# Antibody Fv against an Okeania calcineurin-like phosphoesterase domain-containing protein

Target sequence: MGNHDIRTENGYWELKYPGFNMTGRYYTFQYHPIQFFALDTNINADWETELKWLEKELSNSEAPWKIVFGHHQIYSSGMYGLNEDFIQTLTPLFKKYGVQLYINGHEHDYERTSSINGTTYLICGAGGKQRLVGKSEWTEYSTSDFSFAAFDVYKDRIIVKGIDVNNRVFDEGIIHLS

Starting Fv, numbered sequentially along each chain: VH: EVQLVQSGPELKKPGASVKVSCKASGYDTSVLLINWVRQAPGQGLEWMGWIYSLIDESTYADDFKGRFVFSLDTSVSTAYLQISSLKAEDTAVYYCERGVMSSNWGQGTLVTVSS VL: DIQVTQSPSSLSASVGDRVTITCITSTDISRFLNWYQQKPGKVPKLLISGASTLKPGVPSRFSGSGSGTDFTLTISSLQPEDVATYYCLQTAKEPMTFGQGTKVEIK

Structure prediction before any mutation:
């Protein structure tokens, strides 16, 4: 089971997060009406090339919903805090091209922001109140069964739900198309 | 290695214009994100704003809206600061700074405005 | 604009002394604060980002702390090469604003 469930009027799928983008790749894919953009946020990434790629793909996107995900946080009230490099380089692109949601899991908590210049930031770390033993900077993938996010996508909004291990919804938010 | 090399010192009269250049090298300079910082003689640092090639947009601090214009020429990996209608209080060292992944500073350009 | 008040404006201390420099902001900026060192005749250098993250190559005697509105740069044992002016910069909201600077000298 993945950390993210996405439902549209036409289907249901899982977006498994965080671990998927620990491979050092960045790419895009589309599940209409959403286009997803996966970032490599590792310190060794070729950042200028990735930024050019992201700008190009965002500028060419015709999808009404644009969702970006990566491992590392941009805005965070948690232990790792704010990422100034990402704020300076990524958030102007998100604003210009209408990215509505950024999802990450580096923090081991759940956090949903208000809309910041048109983008909602969601931390959905795989898990409960503690990292697993051995989960550290060198762990490529580590999962907890403590919480996950579900997304219901409509023509004009996305409903974000934080869900605990007992299937109880503990958070619900609305992201508007624009 | 990453380098920002700025143009040489300028001596100008009030009312003239000046254009300071900042040439970047040592990385993929088709993406340019440049902050500009002013330091008047004997004074502290003052953030002026920034320019970012991927969004073709500049942000200016309030005191620098109007006479100060940032521009980029990515074909020669260079950022520019143009100051028009120079005043004596524009006398300062002007720094460019790369804000992506590392903090790299140009060597500074002294602009002196005197009659 | 977010006001940043840095204190003291200058200080003089002996080699080996513990030195503290304070920045106070007019509003909560979370951890969006950087510390820079500018040695005489040199360009500024980033020491600490995000209030407390020590940049590579910066001596471990430097540390940063704080969150919200109150921030501190500490030099645990002042060395002769630490003679410089130190600046904080709030990065939470544009326009970014520097503190006024603290000139550190050796007695």
């Amino acid at each position: 089971m993945g950390n993210h469930d996405i439902r549209t009027e036409n289907g249901y799928w899982e977006l498994k997060y965080p671990g998927f983008n620990m491979t050092g790749r960045y790419y895009t894919f589309q599940y209409h009406p959403i286009q997803f953009f996966a970032l490599d946020t590792n310190i060794n990434a070729d950042w200028e090339t990735e930024l050019k790629w992201l700008e190009k793909e965002l500028s060419n996107s015709e999808a009404p919903w644009k969702i970006v995900f990566g491992h590392h946080q941009i805005y965070s009230s948690g232990m790792y805090g704010l990422n100034e490099d990402f704020i300076q380089t990524l958030t102007p692109l998100f604003k210009k091209y209408g990215v509505q949601l950024y999802i990450n899991g580096h923090e081991h908590d759940y956090e949903r922001t208000s809309s910041i210049n048109g983008t909602t930031y969601l931390i959905c770390g795989a898990g409960g109140k503690q990292r697993l033993v051995g989960k550290s900077e060198w762990t490529e993938y580590s999962t907890s069964d403590f919480s996950f996010a579900a997304f219901d996508v409509y023509k004009d909004r996305i409903i974000v739900k934080g869900i605990d291990v007992n299937n109880r919804v503990f958070d619900e938010g609305i992201i508007h198309l624009s | 290695e990453v380098q920002l090399v700025q143009s040489g010192p300028e001596l100008k009269k009030p009312g003239a214009s000046v254009k300071v250049s900042c040439k970047a090298s040592g990385y993929d300079t088709s993406v340019l994100l440049i902050n500009w910082v002013r330091q008047a003689p004997g004074q502290g640092l003052e953030w002026m704003g920034w320019i970012y090639s991927l969004i073709d947009e500049s942000t200016y601090a309030d005191d620098f809206k109007g006479r100060f214009v940032f521009s980029l020429d990515t074909s020669v990996s260079t950022a520019y600061l143009q100051i028009s209608s120079l005043k004596a209080e524009d006398t300062a060292v002007y720094y460019c700074e790369r804000g992506v992944m590392s903090s790299n500073w140009g060597q500074g350009t002294l602009v002196t405005v005197s009659s | 604009d977010i006001q940043v008040t840095q204190s003291p404006s200058s200080l003089s201390a002996s080699v080996g002394d513990r030195v503290t420099i304070t920045c106070i902001t007019s509003t909560d900026i979370s951890r969006f604060l950087n510390w820079y060192q500018q040695k005489p005749g040199k360009v500024p250098k980033l020491l600490i980002s995000g209030a407390s993250t020590l940049k590579p190559g910066v001596p471990s005697r430097f540390s940063g702390s704080g969150s919200g509105t109150d921030f501190t740069l500490t030099i645990s044992s002042l060395q002769p090469e630490d003679v410089a002016t130190y600046y904080c910069l709030q990065t939470a909201k544009e326009p970014m604003t520097f503190g006024q600077g603290t000139k550190v000298e050796i007695k």

All structures and binding effects described here were computed, and none was measured in the laboratory.

## 1. Heavy Ser30Phe/light Phe32Leu

Heavy Ser30 (CDR-H1) hydrogen-bonded to target Lys52, and light Phe32 (CDR-L1) lay against target Tyr75, Leu82, Glu84 and Ile87. Placed in the parent, here the starting design, these substitutions shifted predicted binding unfavorably. Phe30 met Glu48 but could not hydrogen-bond, and Leu32 kept only Leu82 and Ile87. Heavy Asp28 also lost its salt bridge to Lys52, so disrupted polar contacts may have contributed.

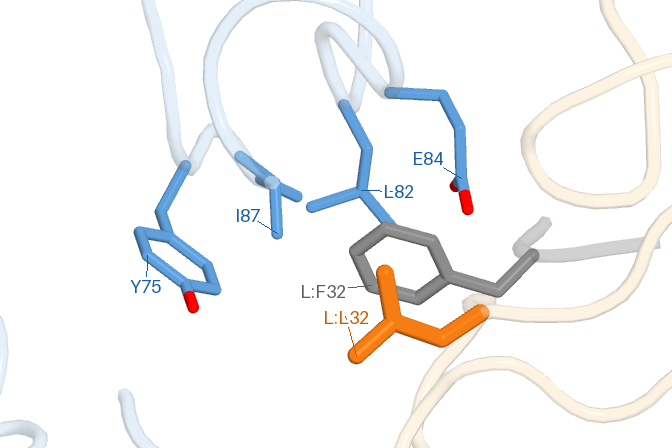
Light Phe32Leu beside target Tyr75, Leu82, Glu84 and Ile87, with the old side chain gray, the new orange and target residues blue. Here and below, any dashes link polar atoms that lie close in one sampled model; the description keeps to bonds found in a majority of the models.

## 2. Heavy Ser30Arg/light Arg31Asp/light Ser49Phe

Besides heavy Ser30's bond to target Lys52, light Arg31 bonded to the backbone of Gly78 and Met79, and light framework Ser49 grazed Glu84. These substitutions greatly weakened predicted binding. The candidate could not be placed reliably. Charge repulsion at Lys52 or Glu84 was a possible cause.

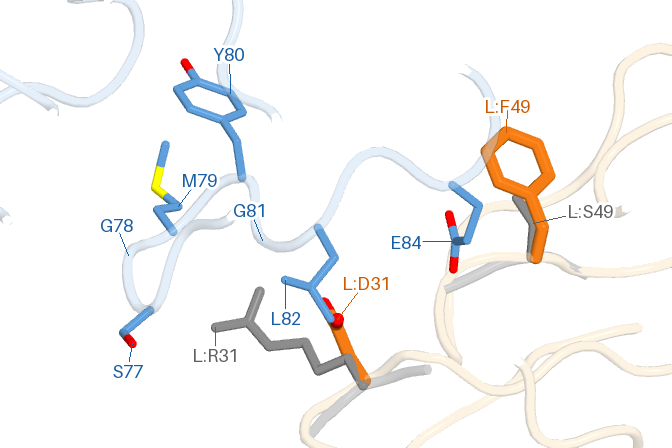
Light Arg31Asp/Ser49Phe, overlaid on the parent's pose, near target Gly78, Met79 and Glu84.

## 3. Heavy Leu54Val/light Thr91Ile

Heavy Leu54 (CDR-H2) nestled against target Leu51 and Leu93, while light Thr91 (CDR-L3) brushed Glu84. Predicted binding fell far below the parent's, and no dependable pose emerged. Valine may have been too short for the leucine patch, or isoleucine too nonpolar beside Glu84.

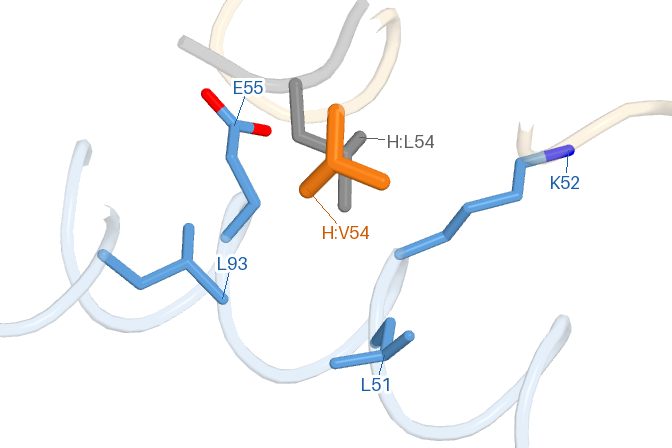
Heavy Leu54Val with target Leu51, Lys52, Glu55 and Leu93.

## 4. Heavy Leu33Asn/heavy Trp50Val/light Asn34Gln

Heavy Leu33 rested on target Gln88 and Thr89, heavy Trp50 covered Pro92, and light Asn34 skimmed Glu84. This candidate was predicted to bind much worse, with its placement unresolved. Shrinking both heavy side chains probably removed useful hydrophobic surface, though no substitution was tested alone.

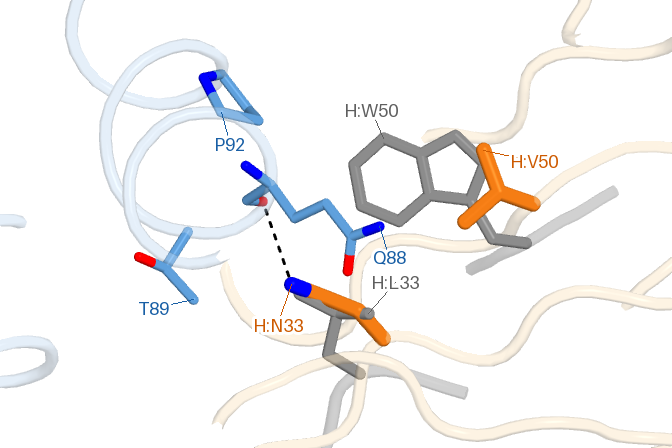
Heavy Leu33Asn/Trp50Val with target Gln88, Thr89 and Pro92.

## 5. Light Ser30Asn

Light Ser30 (CDR-L1) made only slight contact with target Leu82. Asparagine left predicted binding about where it was. It hydrogen-bonded to Ser136 and leaned on Trp138, while heavy Leu33 lost Thr89. Gains and losses may have cancelled, and the parent was retained.

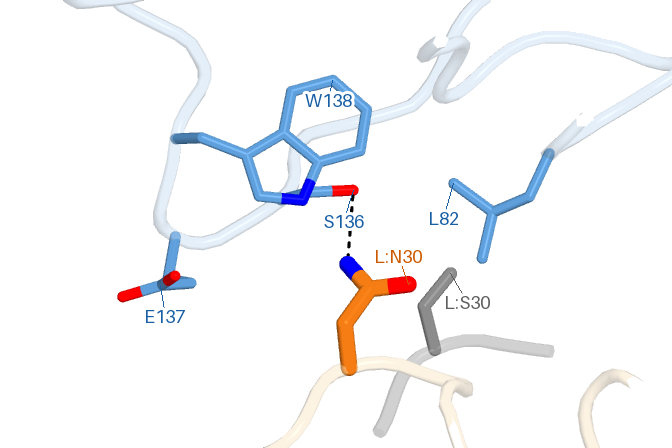
Light Ser30Asn with target Leu82, Ser136, Glu137 and Trp138.

## 6. Heavy Val31Gly

Heavy Val31 (CDR-H1) sat against target Glu48 and Lys52. This single substitution sharply weakened predicted binding and left no trustworthy pose. Glycine probably both removed packing against the target helix and loosened the binder loop.

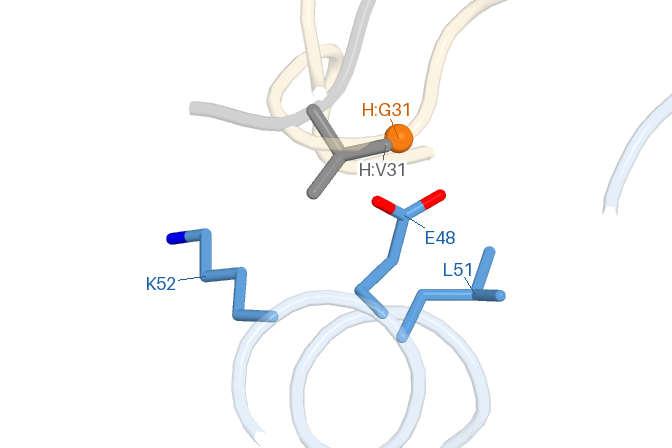
Heavy Val31Gly with target Glu48, Leu51 and Lys52.

## 7. Light Asp28Pro/Phe32Leu

Light Asp28 had no steady partner, whereas Phe32 touched target Tyr75, Leu82, Glu84 and Ile87. Predicted binding went up, and this candidate became the parent. Pro28 grazed Glu137 and Leu32 kept only Leu82, so the contacts did not explain the gain. Proline may have stiffened CDR-L1 or removed repulsion from Glu137. Leu32 also appeared in candidate 1, so its own contribution remained unclear.

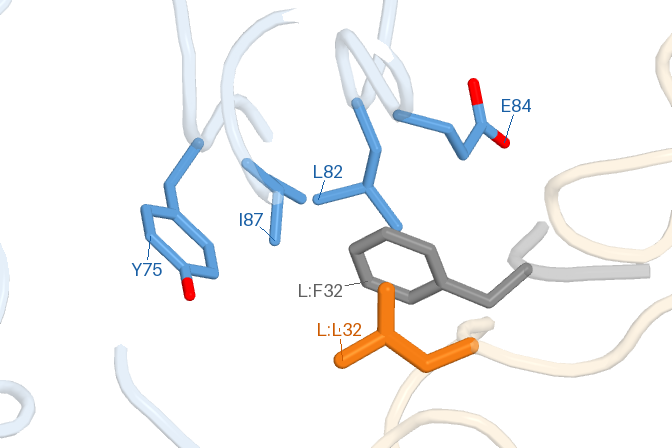
Light Phe32Leu with target Tyr75, Leu82, Glu84 and Ile87.

## 8. Heavy Gly99Asn

Heavy Gly99 (CDR-H3) lightly touched target Asp85 and Gln88. The asparagine candidate was predicted to bind better and was carried forward. Asn99 hydrogen-bonded to Gln88, heavy Met101 gained Phe86 and Thr89, and heavy Val31 gained a backbone bond to Glu48. Backbone bonds to Glu84 and Asp85 were lost, but a polar side chain evidently suited this polar site.

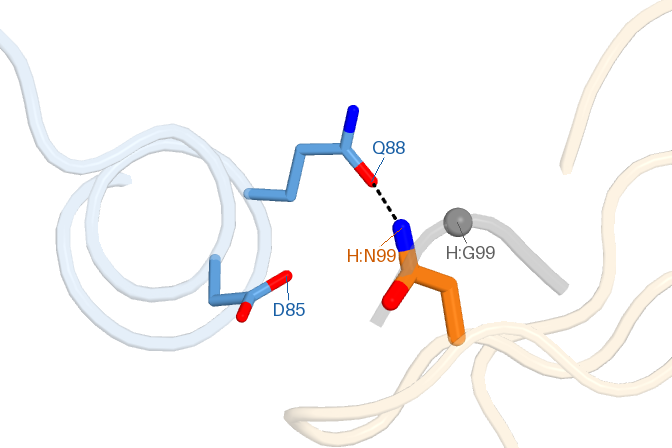
Heavy Gly99Asn with target Asp85 and Gln88.

## 9. Heavy Val31Asn/Trp50Glu

Heavy Val31 lay against target Glu48 and Lys52, with a backbone bond to the former, and Trp50 covered Pro92. In the parent, this pair shifted predicted binding very unfavorably, yielding no credible pose. Both changes put polar groups where nonpolar ones had packed, and either could have been responsible.

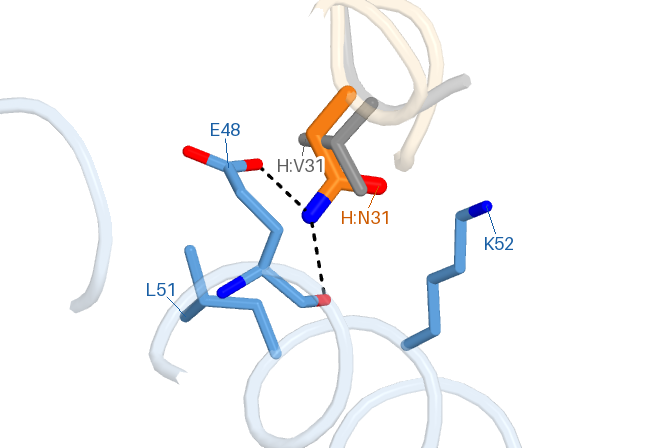
Heavy Val31Asn with target Glu48, Leu51 and Lys52.

## 10. Heavy Leu33Gln/Tyr52Asp/Leu54Tyr

Heavy Leu33 contacted target Gln88 and Thr89. Tyr52 bonded to the Thr89 backbone and lay over Thr89 and Pro92, while Leu54 touched Leu51, Lys52, Glu55 and Leu93. These substitutions weakened predicted binding severely. The Fv adopted a different pose, with Gln33 and Asp52 against Ile43, Asp52 bonded to His72, and Tyr54 against His72 and Asn83. The original hydrophobic fit had probably been lost.

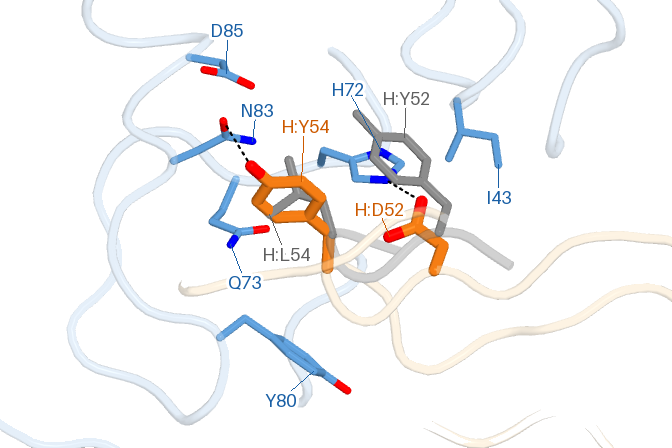
Heavy Tyr52Asp/Leu54Tyr near target Ile43, His72 and Asn83, with the parent overlaid on the new pose.

## 11. Heavy Asp28Ser

Heavy Asp28 (CDR-H1) sat against target Glu48, a like charge. With serine, predicted binding was essentially flat, and the parent stayed. Ser28 kept the contact and heavy Ser30 gained a backbone bond to Glu48, but heavy Trp50 lost Pro92, perhaps offsetting any relief of repulsion.

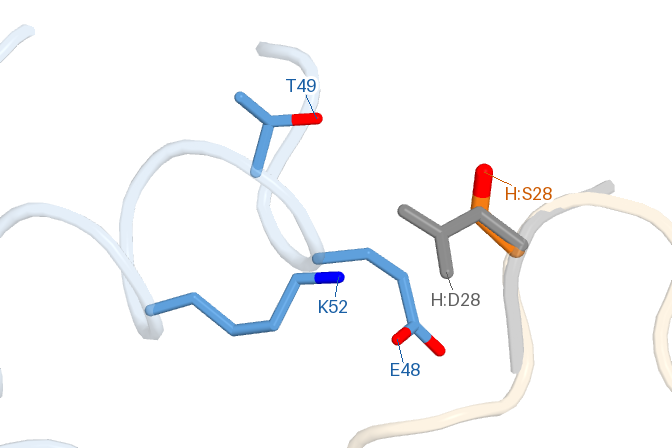
Heavy Asp28Ser with target Glu48, Thr49 and Lys52.

## 12. Heavy Asp28Ser/light Ser49Asn

Heavy Asp28 again adjoined target Glu48, and light Ser49 rested against Glu84. This candidate was predicted to bind worse. Ser28 only brushed Glu48, while Asn49 kept Glu84 and added a hydrogen bond to Asp85. Since Asp28Ser alone was neutral, Asn49 was the likelier cause, although its contacts did not show why.

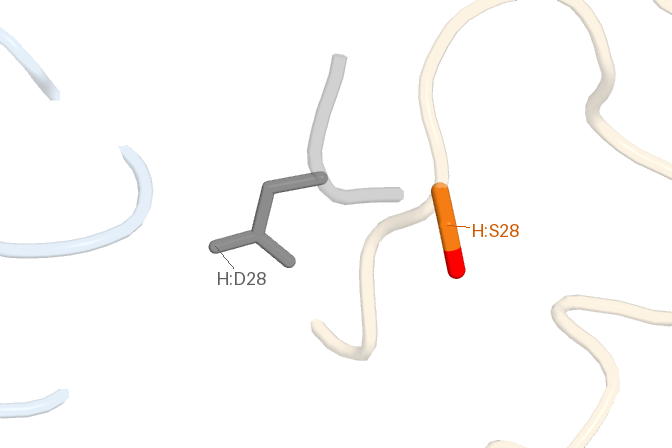
Heavy Asp28Ser, with the parent overlaid on the new pose and no target residue close enough to draw.

## 13. Heavy Val31Lys/heavy Met101Ser/light Arg31Trp

Heavy Val31 engaged target Glu48 and Lys52, and heavy Met101 (CDR-H3) spanned Trp47, Asp85, Phe86 and Thr89. Light Arg31 skirted the Ser76–Glu84 stretch. Together, the substitutions moved predicted binding far in the unfavorable direction, and the pose was uncertain. Serine could hardly have filled methionine's place, and lysine may have repelled Lys52.

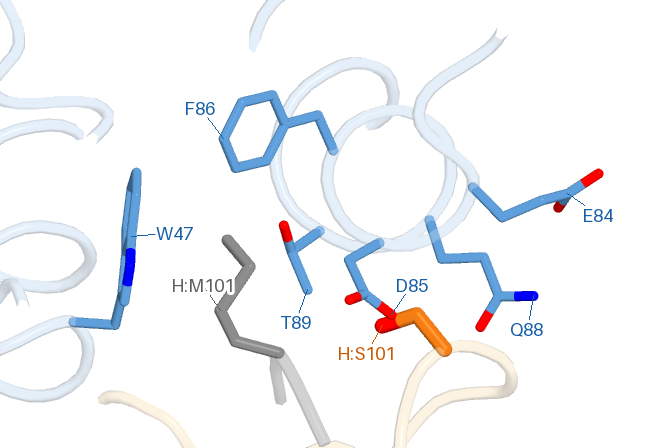
Heavy Met101Ser, overlaid on the parent's pose, with target Trp47, Asp85, Phe86 and Thr89.

## 14. Heavy Met101Ile/light Ser30Arg

Heavy Met101 reached target Trp47, Asp85, Phe86 and Thr89, and light Ser30 now hydrogen-bonded to Trp138. This pair markedly weakened predicted binding, even though Arg30 formed a salt bridge with Glu137 and touched Trp138. Ile101 kept only Trp47 and Phe86, and heavy Val31 lost its backbone bond to Glu48. Branched isoleucine may have lacked methionine's reach, but its effect was not isolated.

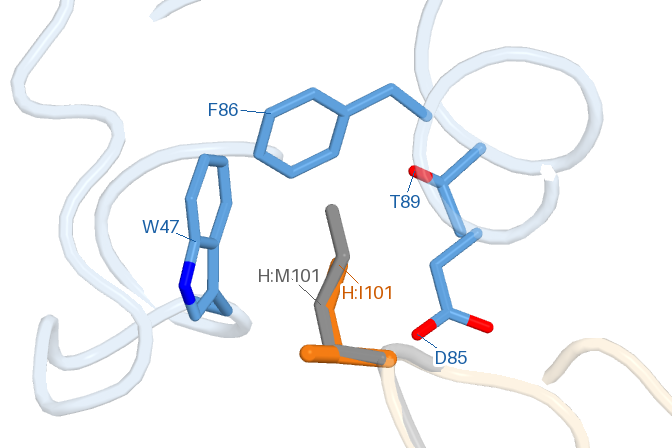
Heavy Met101Ile with target Trp47, Asp85, Phe86 and Thr89.

## 15. Heavy Asp28Ser/Thr29Val/Asn99Arg

Heavy Asp28 sat against target Glu48, Thr29 grazed it, and Asn99 hydrogen-bonded to Gln88. Predicted binding rose above the parent's, and the substitutions were kept. Ser28 and Val29 only skimmed Glu48, while Arg99 formed salt bridges with Glu84 and Asp85, and light Thr91 lost its bond to Glu84. Charge pairing was the most plausible explanation, though Arg99 was never tested apart from the other changes.

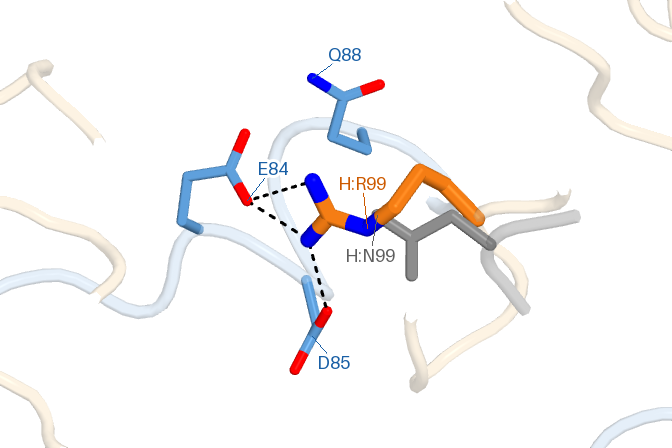
Heavy Asn99Arg with target Glu84, Asp85 and Gln88.

## Final design and what the predictions favored

Candidate 15 was the best overall, with a confidently modelled interface and far better predicted binding than the start. It carried heavy Asp28Ser/Thr29Val/Gly99Arg and light Asp28Pro/Phe32Leu.

Final sequence: VH: EVQLVQSGPELKKPGASVKVSCKASGYSVSVLLINWVRQAPGQGLEWMGWIYSLIDESTYADDFKGRFVFSLDTSVSTAYLQISSLKAEDTAVYYCERRVMSSNWGQGTLVTVSS VL: DIQVTQSPSSLSASVGDRVTITCITSTPISRLLNWYQQKPGKVPKLLISGASTLKPGVPSRFSGSGSGTDFTLTISSLQPEDVATYYCLQTAKEPMTFGQGTKVEIK

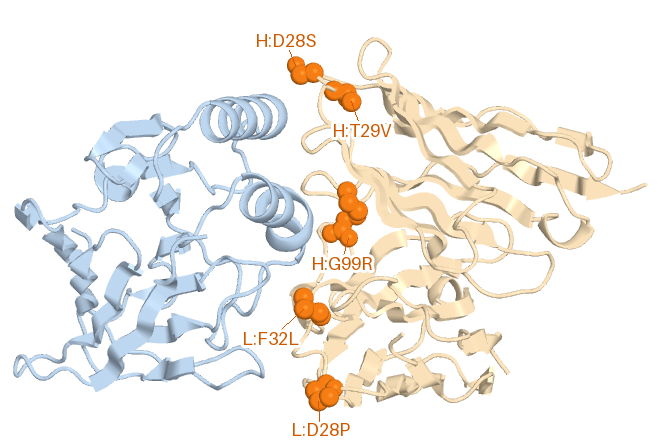
The final complex, target pale blue and binder pale orange, with side chains that differ from the start as orange spheres.

The predictions favored keeping a largely hydrophobic heavy-chain core against the target's helices. Val31, whose importance was shown in isolation, fitted against Glu48, Leu51 and Lys52. Leu33 met Gln88 and Thr89, aromatic Trp50 and Tyr52 covered Pro92, and Leu54 and Ile55 met Leu93. Long, flexible Met101 reached Trp47 and Phe86.

Around that core, they favored polar or positive partners for the target's acids: heavy Ser30 and Arg98 at Glu48, heavy Arg99 at Glu84 and Asp85, and light Lys55 at Asp85. At heavy position 99, asparagine improved on glycine, and arginine featured in the best design. On the light chain, Pro28 and Leu32 were favored as a pair, beside Glu137 and Leu82.

The changes to avoid were glycine at heavy 31 and, on evidence from combined substitutions, smaller or polar core residues, bulk at heavy 30 and replacement of light Ser49. An added hydrogen bond or salt bridge at the rim did not by itself ensure better predicted binding.